Biochemist: The target is the calcium/calmodulin-dependent protein kinase II association-domain domain-containing protein from a Rhodospirillaceae bacterium.

Target sequence: MKAVEFAANWVGVVNKKSVTQILGLYSESATLLPTFSAVPAKGHNQIETYFRKLLSRDAVAVELDDGSVSVDDISANIRATYGTYTFLYSEQGVQKSFPARFTFVLDTDKLAPIIHHHSSLIPPSP

Starting minibinder: MTPAERRAERYRSLFRFFRDMDPALEGLSEPEARRVFLAYLEARGMRGYVPPEVLEAAAEEAAQ

The predicted pose of the binder on its target:
Amino acid sequence: MKAVEFAANWVGVVNKKSVTQILGLYSESATLLPTFSAVPAKGHNQIETYFRKLLSRDAVAVELDDGSVSVDDISANIRATYGTYTFLYSEQGVQKSFPARFTFVLDTDKLAPIIHHHSSLIPPSP
Amino acid sequence: MTPAERRAERYRSLFRFFRDMDPALEGLSEPEARRVFLAYLEARGMRGYVPPEVLEAAAEEAAQ
Repeated sequence: MKAVEFAANWVGVVNKKSVTQILGLYSESATLLPTFSAVPAKGHNQIETYFRKLLSRDAVAVELDDGSVSVDDISANIRATYGTYTFLYSEQGVQKSFPARFTFVLDTDKLAPIIHHHSSLIPPSP
Repeated sequence: MTPAERRAERYRSLFRFFRDMDPALEGLSEPEARRVFLAYLEARGMRGYVPPEVLEAAAEEAAQ
């Protein structure tokens, strides 16, 4: 899978709501700086806990911002893949959106390539 | 729904998410969790998520 296609794949896996498949993208020692917490999740146990809570909500989805994805070649096997996506959440029939910036640091020598994932809310425009 | 009502609803949803998702807020009362969450938003330049009435209420509470 090309690094430029990884974010779309990640979004698709998250929207299938399988925590097992999501964890299959993260290396055993990966760090997640998650959108909806100030506390880093380090390693599979903490990352699993975060996604189980997030995805227990049937109404949560993610949409990739088409055309936003960039890739930096850091080394032979390390890519920084970054862009924007939007978390969508419906509650009592009202949909809210939370746009966010992301960076994936990918080790392409690993089957579970995410070694670092940063996701932060984009502040609303004034 | 007005822009002000959308802002208020978005803030309330984000605060509920944050309380549920953030382990540092576990076990805190709602006022304590609100203070931590507002400080988090302020430190990151995200004051624009906060409705003015929430800021006013928090300031009045702190003055008591």

Structural biologist: All structures and outcomes here are computed rather than measured, with each effect coming from a comparison of predicted interfaces.

Biochemist: What does D22Q/Y49L do to the binder?

Structural biologist: It is predicted to bind far worse. Binder D22 and Y49 hydrogen-bond to the target backbone at A38 and I122, respectively, and Y49 also lies against target F98, P123 and P124. Leucine lacks tyrosine's ring and hydroxyl, and the mutant cannot be placed reliably.

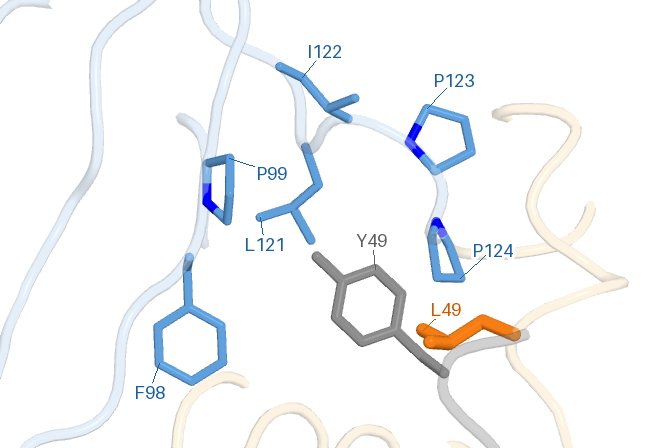
Y49L near target F98 and I122–P124, with the old side chain gray, the new orange and target residues blue. In every panel, a dashed line is a polar contact in that particular model; the description keeps to bonds found in a majority of the models.

Biochemist: And M21W/D22L/Y49M?

Structural biologist: Predicted affinity decreases sharply, leaving no dependable pose. Binder M21 nestles among target F36, Y50, K53 and L54, where tryptophan may be too bulky, though both loop positions change as well.

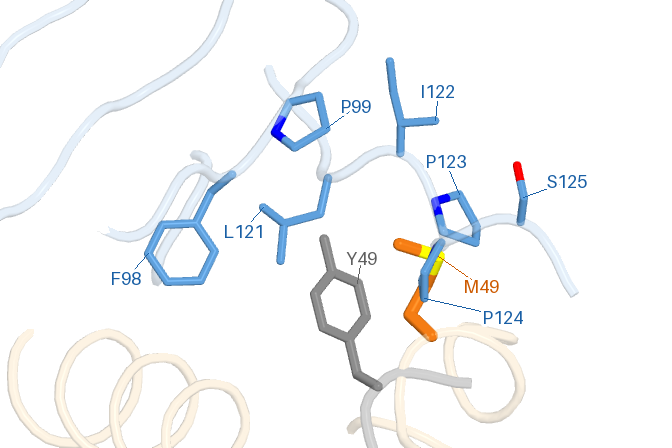
Y49M, overlaid on the earlier pose, near target F98 and P123.

Biochemist: How about R10S/F17N/P23E?

Structural biologist: It comes out far behind in the prediction, its placement uncertain. Binder R10 rests against target F98 and P124, F17 against F36, R57 and Y89, and P23 against V39. Small or polar replacements probably cover these largely hydrophobic surfaces poorly.

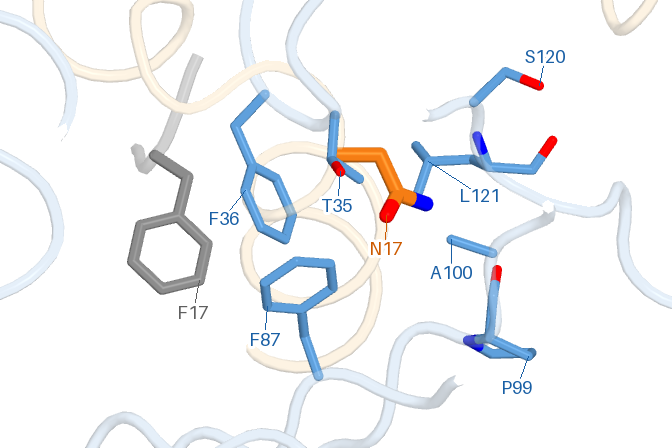
F17N, overlaid on the earlier pose, with target F36 and F87.

Biochemist: What happens with R16A/F17S/M46F?

Structural biologist: Computed binding goes down steeply, and no clear arrangement emerges. Alanine cannot keep binder R16's salt bridge to target E91, serine removes the ring beside F36, and phenylalanine replaces a flexible chain against L121 and P123. Their effects are inseparable here.

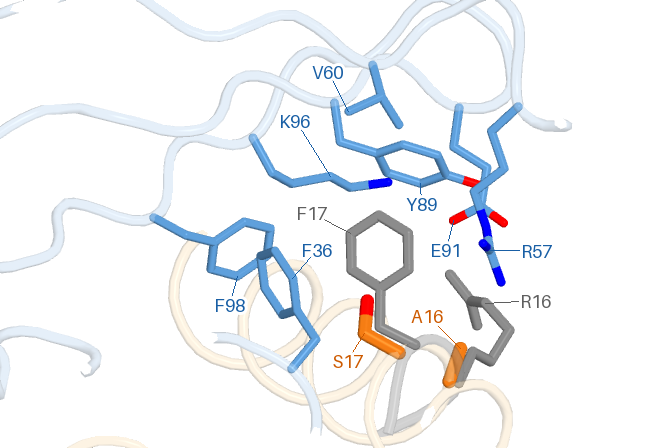
F17S/R16A, overlaid on the earlier pose, with target F36, Y89 and E91.

Biochemist: And E9R/G48K/A57E?

Structural biologist: This mutant is predicted to bind worse, with unreliable docking. Binder E9 forms a salt bridge with target K96, which arginine might repel. Binder G48 only grazes target P124, and A57 makes no lasting contact.

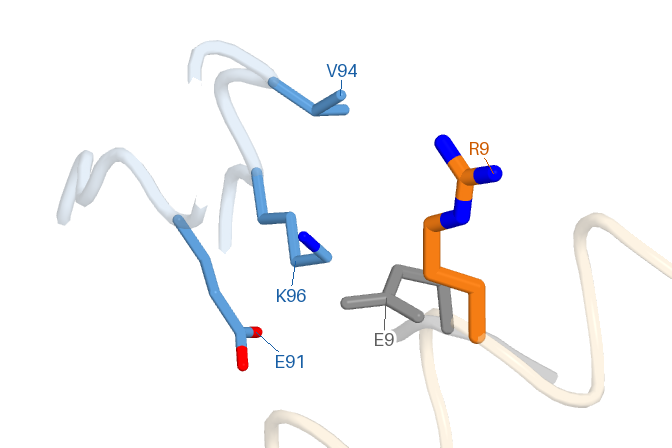
E9R near target E91 and K96.

Biochemist: What about F17L/M21E/P23M?

Structural biologist: Predicted affinity decreases greatly, and the pose is unresolved. Binder positions 17 and 23 stay nonpolar, but M21E would put a charge among target F36, Y50 and L54, a plausible cost.

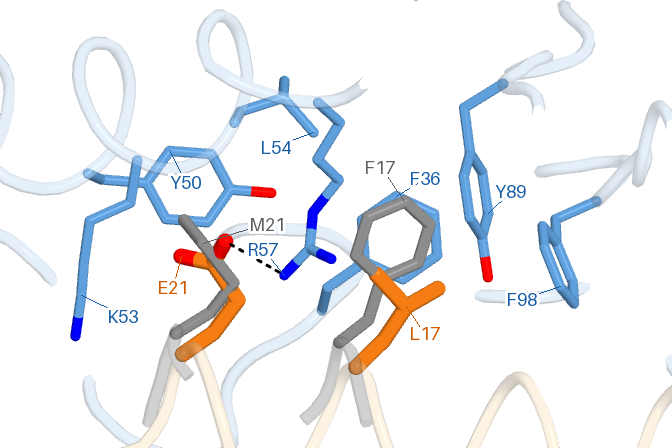
M21E/F17L with target F36, Y50, L54 and Y89.

Biochemist: How does R10Y/M21V/D22I fare?

Structural biologist: It falls far behind in the prediction, without a trustworthy complex. Valine may lack methionine's reach toward target Y50 and L54, and isoleucine's side chain cannot hydrogen-bond to A38. Tyrosine's contribution is unclear.

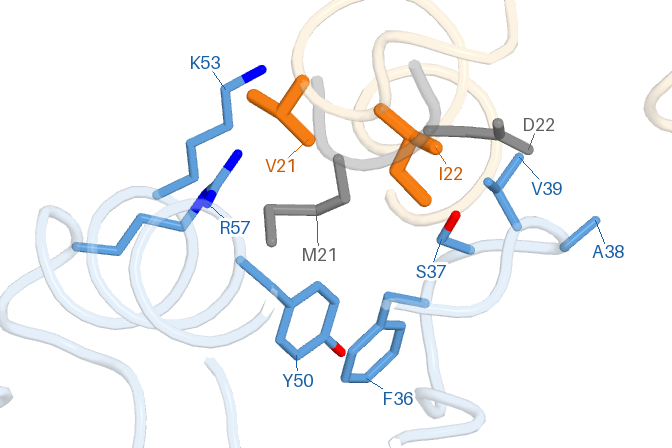
M21V/D22I, overlaid on the earlier pose, near target F36, A38 and Y50.

Biochemist: And D22Q/P23V/Y49W?

Structural biologist: Computed binding goes down heavily, with no settled placement. The binder loop against target S37–V39 is altered, and a larger ring replaces the tyrosine beside I122. Aromatic character alone may be insufficient there.

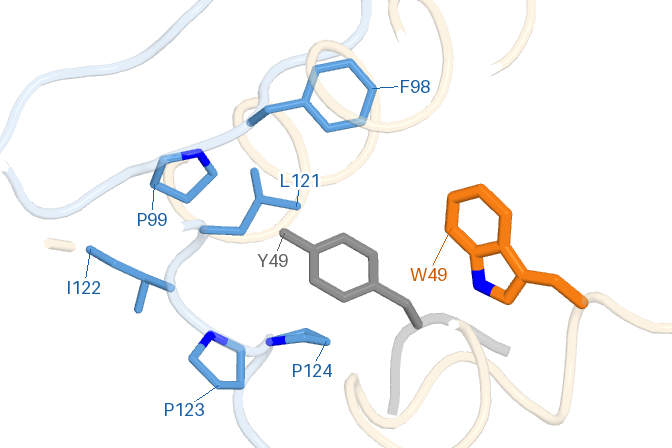
Y49W, overlaid on the earlier pose, near target F98 and I122–P124.

Biochemist: What does E9V/F18S/R44K do?

Structural biologist: It is predicted to bind worse, and its position is doubtful. Valine cannot pair with target K96, and serine removes the binder ring covering F36, S37 and A38. Binder R44 hardly reaches the target.

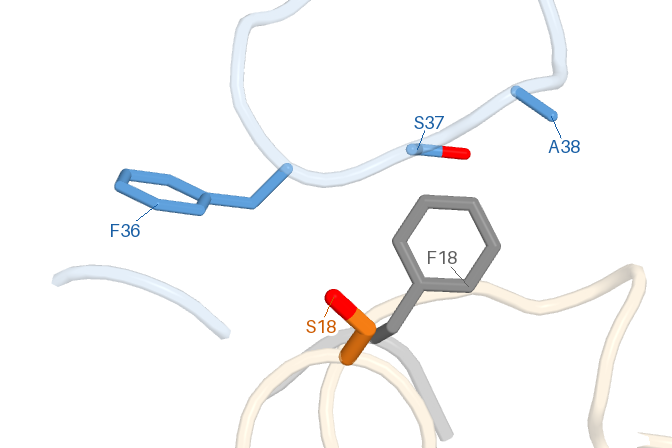
F18S beside target F36, S37 and A38.

Biochemist: And R10Y/R44S?

Structural biologist: Predicted affinity increases, making this the running best. Binder Y10 keeps arginine's contacts with target F98 and P124, while S44 gives up a faint touch on A38. Binder R7 and Y11 now meet target P124, and R7 also P126, perhaps offsetting the lost S13–E91 hydrogen bond and Y49–P124 contact. Neither mutation can be credited alone.

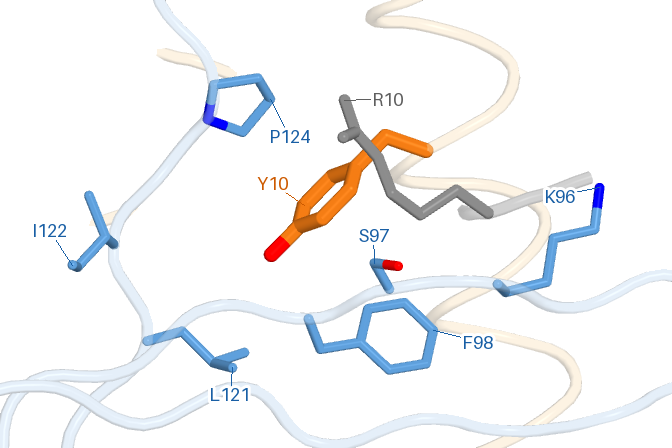
R10Y with target F98 and P124.

Biochemist: From there, what about L14I/F18M/D20N?

Structural biologist: Computed binding goes down. Binder I14 keeps target F98 and L121 but loses F36, which M18 now meets more fully. Neutral N20 only brushes target R57, giving up aspartate's salt bridge and its hydrogen bonds to R57 and Y89, a likely cost.

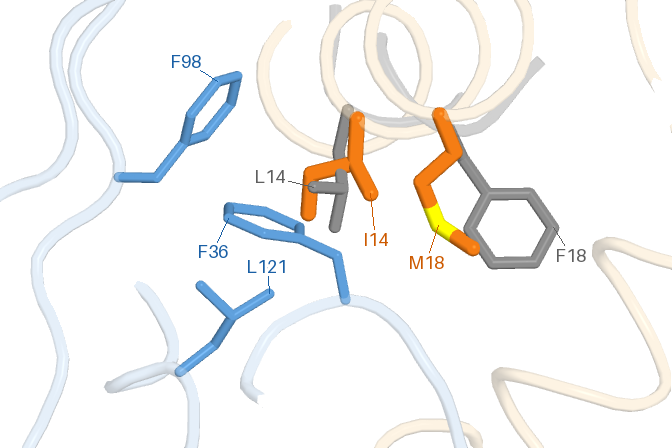
L14I/F18M with target F36, F98 and L121.

Biochemist: And Y10R/F17V/D20G?

Structural biologist: It is predicted to bind much worse, with no credible docking. Valine may underfill binder F17's space among target F36, V60, Y89 and F98. Glycine removes the charge facing R57 and could loosen the helix.

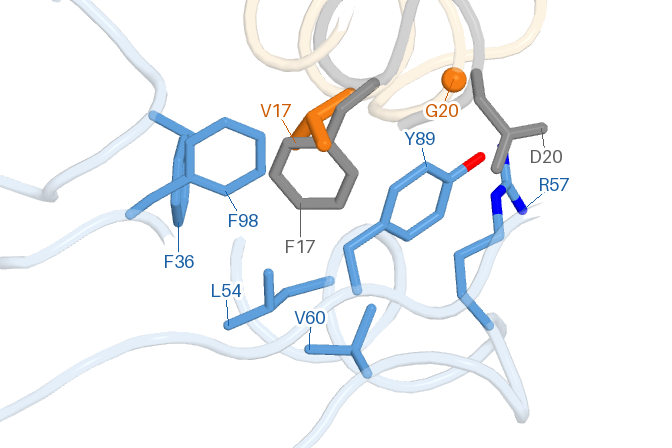
F17V/D20G, overlaid on the earlier pose, with target F36, R57 and Y89.

Biochemist: How about M21W/Y40Q?

Structural biologist: Predicted affinity decreases substantially, and the geometry is uncertain. Tryptophan may again crowd target F36 and L54. Glutamine also replaces binder Y40, which covers target F36–A38 and hydrogen-bonds to T35's backbone.

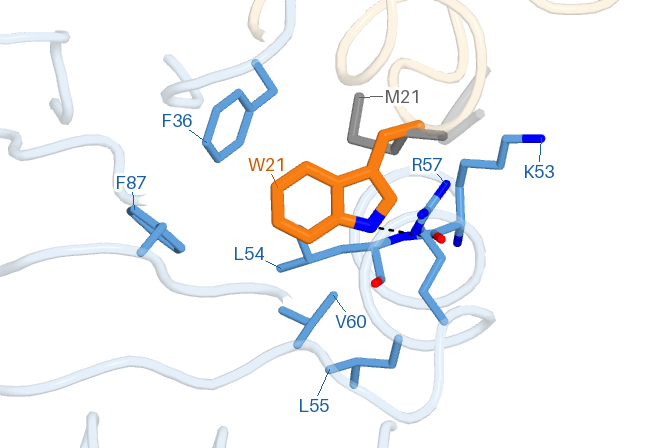
M21W near target F36, K53 and L54.

Biochemist: What happens with S13L/R16Q/D20N?

Structural biologist: It lands far behind in the prediction, lacking a reliable pose. The mutations remove the binder hydroxyl bonding to target K96 and the charges pairing with E91 and R57. Losing them together may be too much.

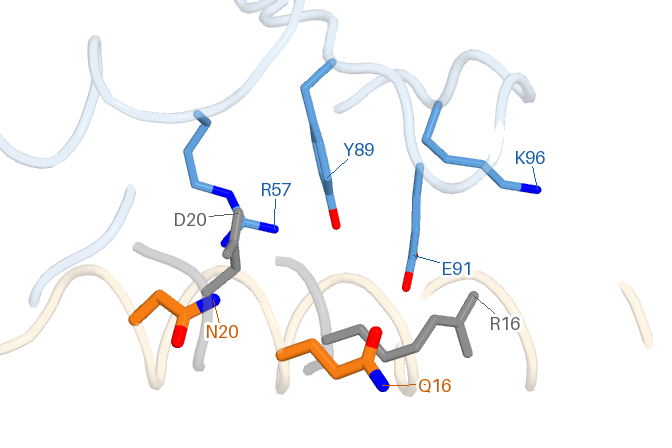
D20N/R16Q with target R57, Y89 and E91.

Biochemist: And R16A/F17L/A24K?

Structural biologist: This one is predicted to bind better and becomes the running best. Binder A16 loses the salt bridge to target E91 but also the repulsion from K96. Leucine keeps target F36, Y89 and F98, trading V60 for R57, and binder K24 reaches V39. Binder D20 gains a backbone hydrogen bond with target K53, while the S13–K96 packing and Y40–T35 bond disappear. R16A and F17L evidently can be tolerated, so their earlier setbacks may reflect their companions or background.

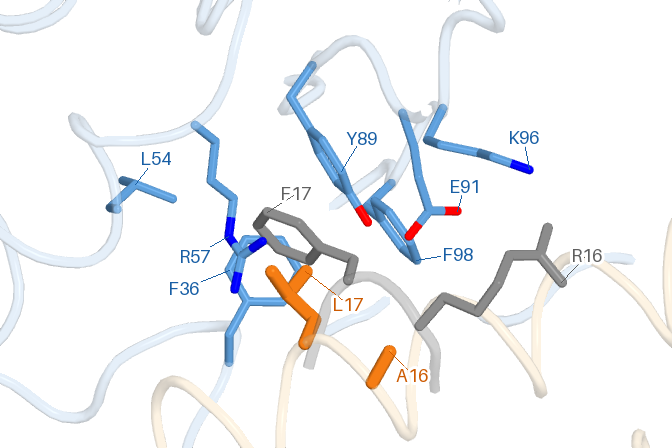
F17L/R16A with target F36, R57, Y89 and E91.

Biochemist: On that design, what does L17K/F18M/Y49F do?

Structural biologist: Computed binding goes down sharply, leaving the pose undetermined. Lysine would bring positive charge beside target R57 and F36. Binder position 18 loses its ring, and Y49, here against target P123 and P126, loses its hydroxyl.

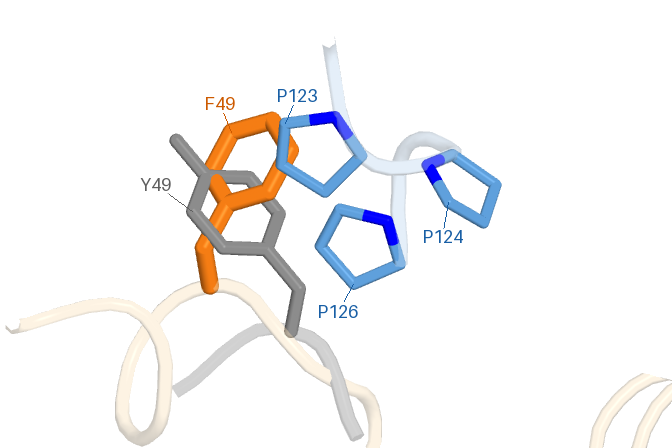
Y49F, overlaid on the earlier pose, near target P123, P124 and P126.

Biochemist: And L14R/M21F/P23I?

Structural biologist: Predicted affinity decreases markedly, with no convincing placement. Arginine would bury a charge among target F36, F98 and L121. Phenylalanine may fit less readily than flexible methionine, and the binder proline beside target V39 is gone.

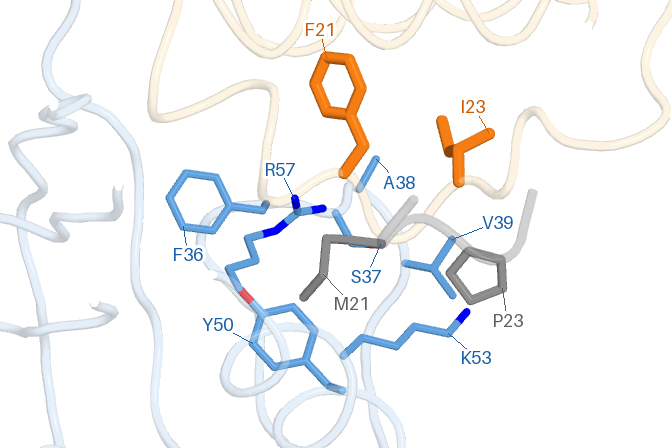
M21F/P23I, overlaid on the earlier pose, near target F36, V39 and Y50.

Biochemist: What about Y10R/K24A/M46K?

Structural biologist: It comes out ahead in the prediction and is the new running best. Binder R10 still meets target F98 and P124, while A24 merely skims V39. Binder K46 leaves target P123 but keeps L121 and hydrogen-bonds to S120, suiting a long chain with a polar tip. Binder Y49 gains target L121 and regains its I122 bond, and S13 again lies against K96, though the R7–P126, Y11–P124 and L17–F98 contacts go. With the other mutations being reversions, M46K is a plausible but unisolated contributor.

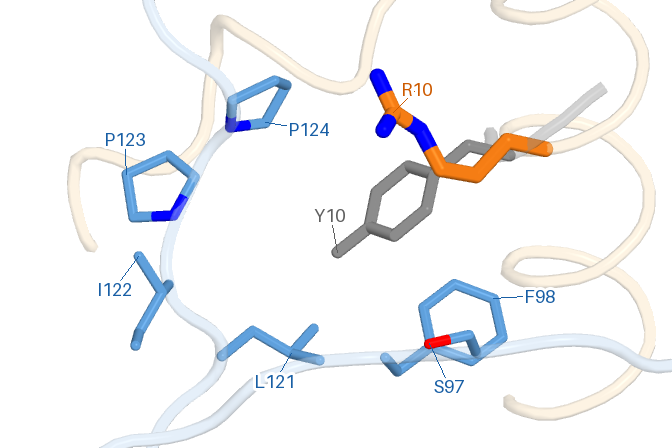
Y10R with target F98 and P124.

Biochemist: And L17Y/Y49L?

Structural biologist: It is predicted to bind far worse and cannot be positioned with confidence. Tyrosine's hydroxyl may fit poorly among target F36, R57 and Y89, and leucine probably cannot match binder Y49's spread across F98 and L121–P124.

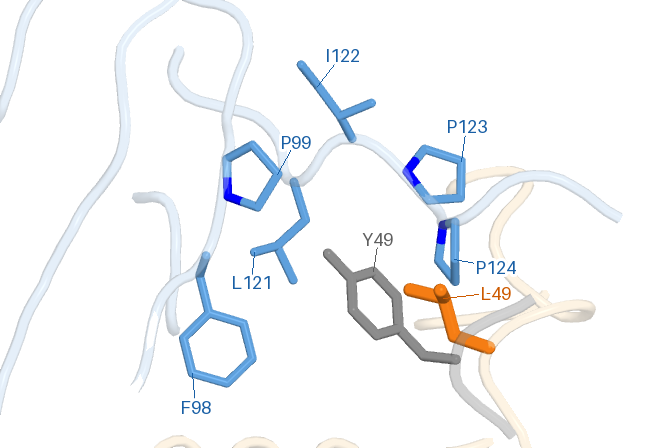
Y49L, overlaid on the earlier pose, near target F98 and L121–P124.

Biochemist: Which design is best overall?

Structural biologist: The one carrying R16A/F17L/R44S/M46K relative to the start. It is predicted to bind far better, with a confidently modelled interface.

Its sequence: MTPAERRAERYRSLFALFRDMDPALEGLSEPEARRVFLAYLEASGKRGYVPPEVLEAAAEEAAQ

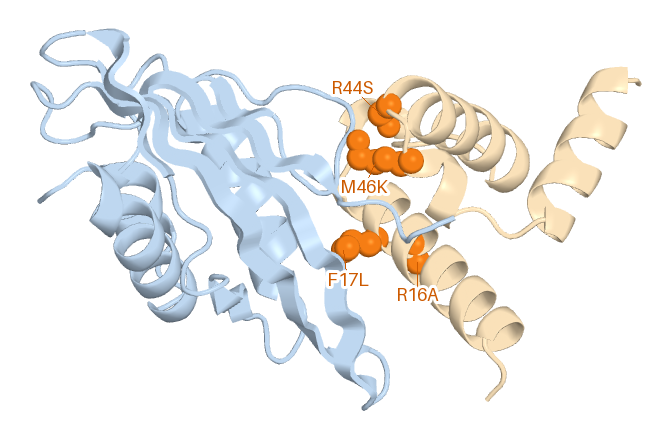
The final complex, target pale blue and binder pale orange, with side chains differing from the start as orange spheres.

Biochemist: What does this target want from a binder?

Structural biologist: The predictions favor a hydrophobic helix face around target F36: binder L14, F18, flexible M21, and leucine or phenylalanine at 17. Binder position 10 takes arginine or tyrosine against target F98 and P124. Around that core, they favor binder E9 and S13 facing target K96, and D20 facing R57. In the binder's loops, they favor D22 and Y49 bonding to the target backbone, P23 against target V39, and K46 reaching S120.

They disfavor charges or small polar residues in the core, rings at binder position 21, neutralizing D20, and replacing D22 or Y49. Because mutations always come in groups, each of these preferences remains an inference.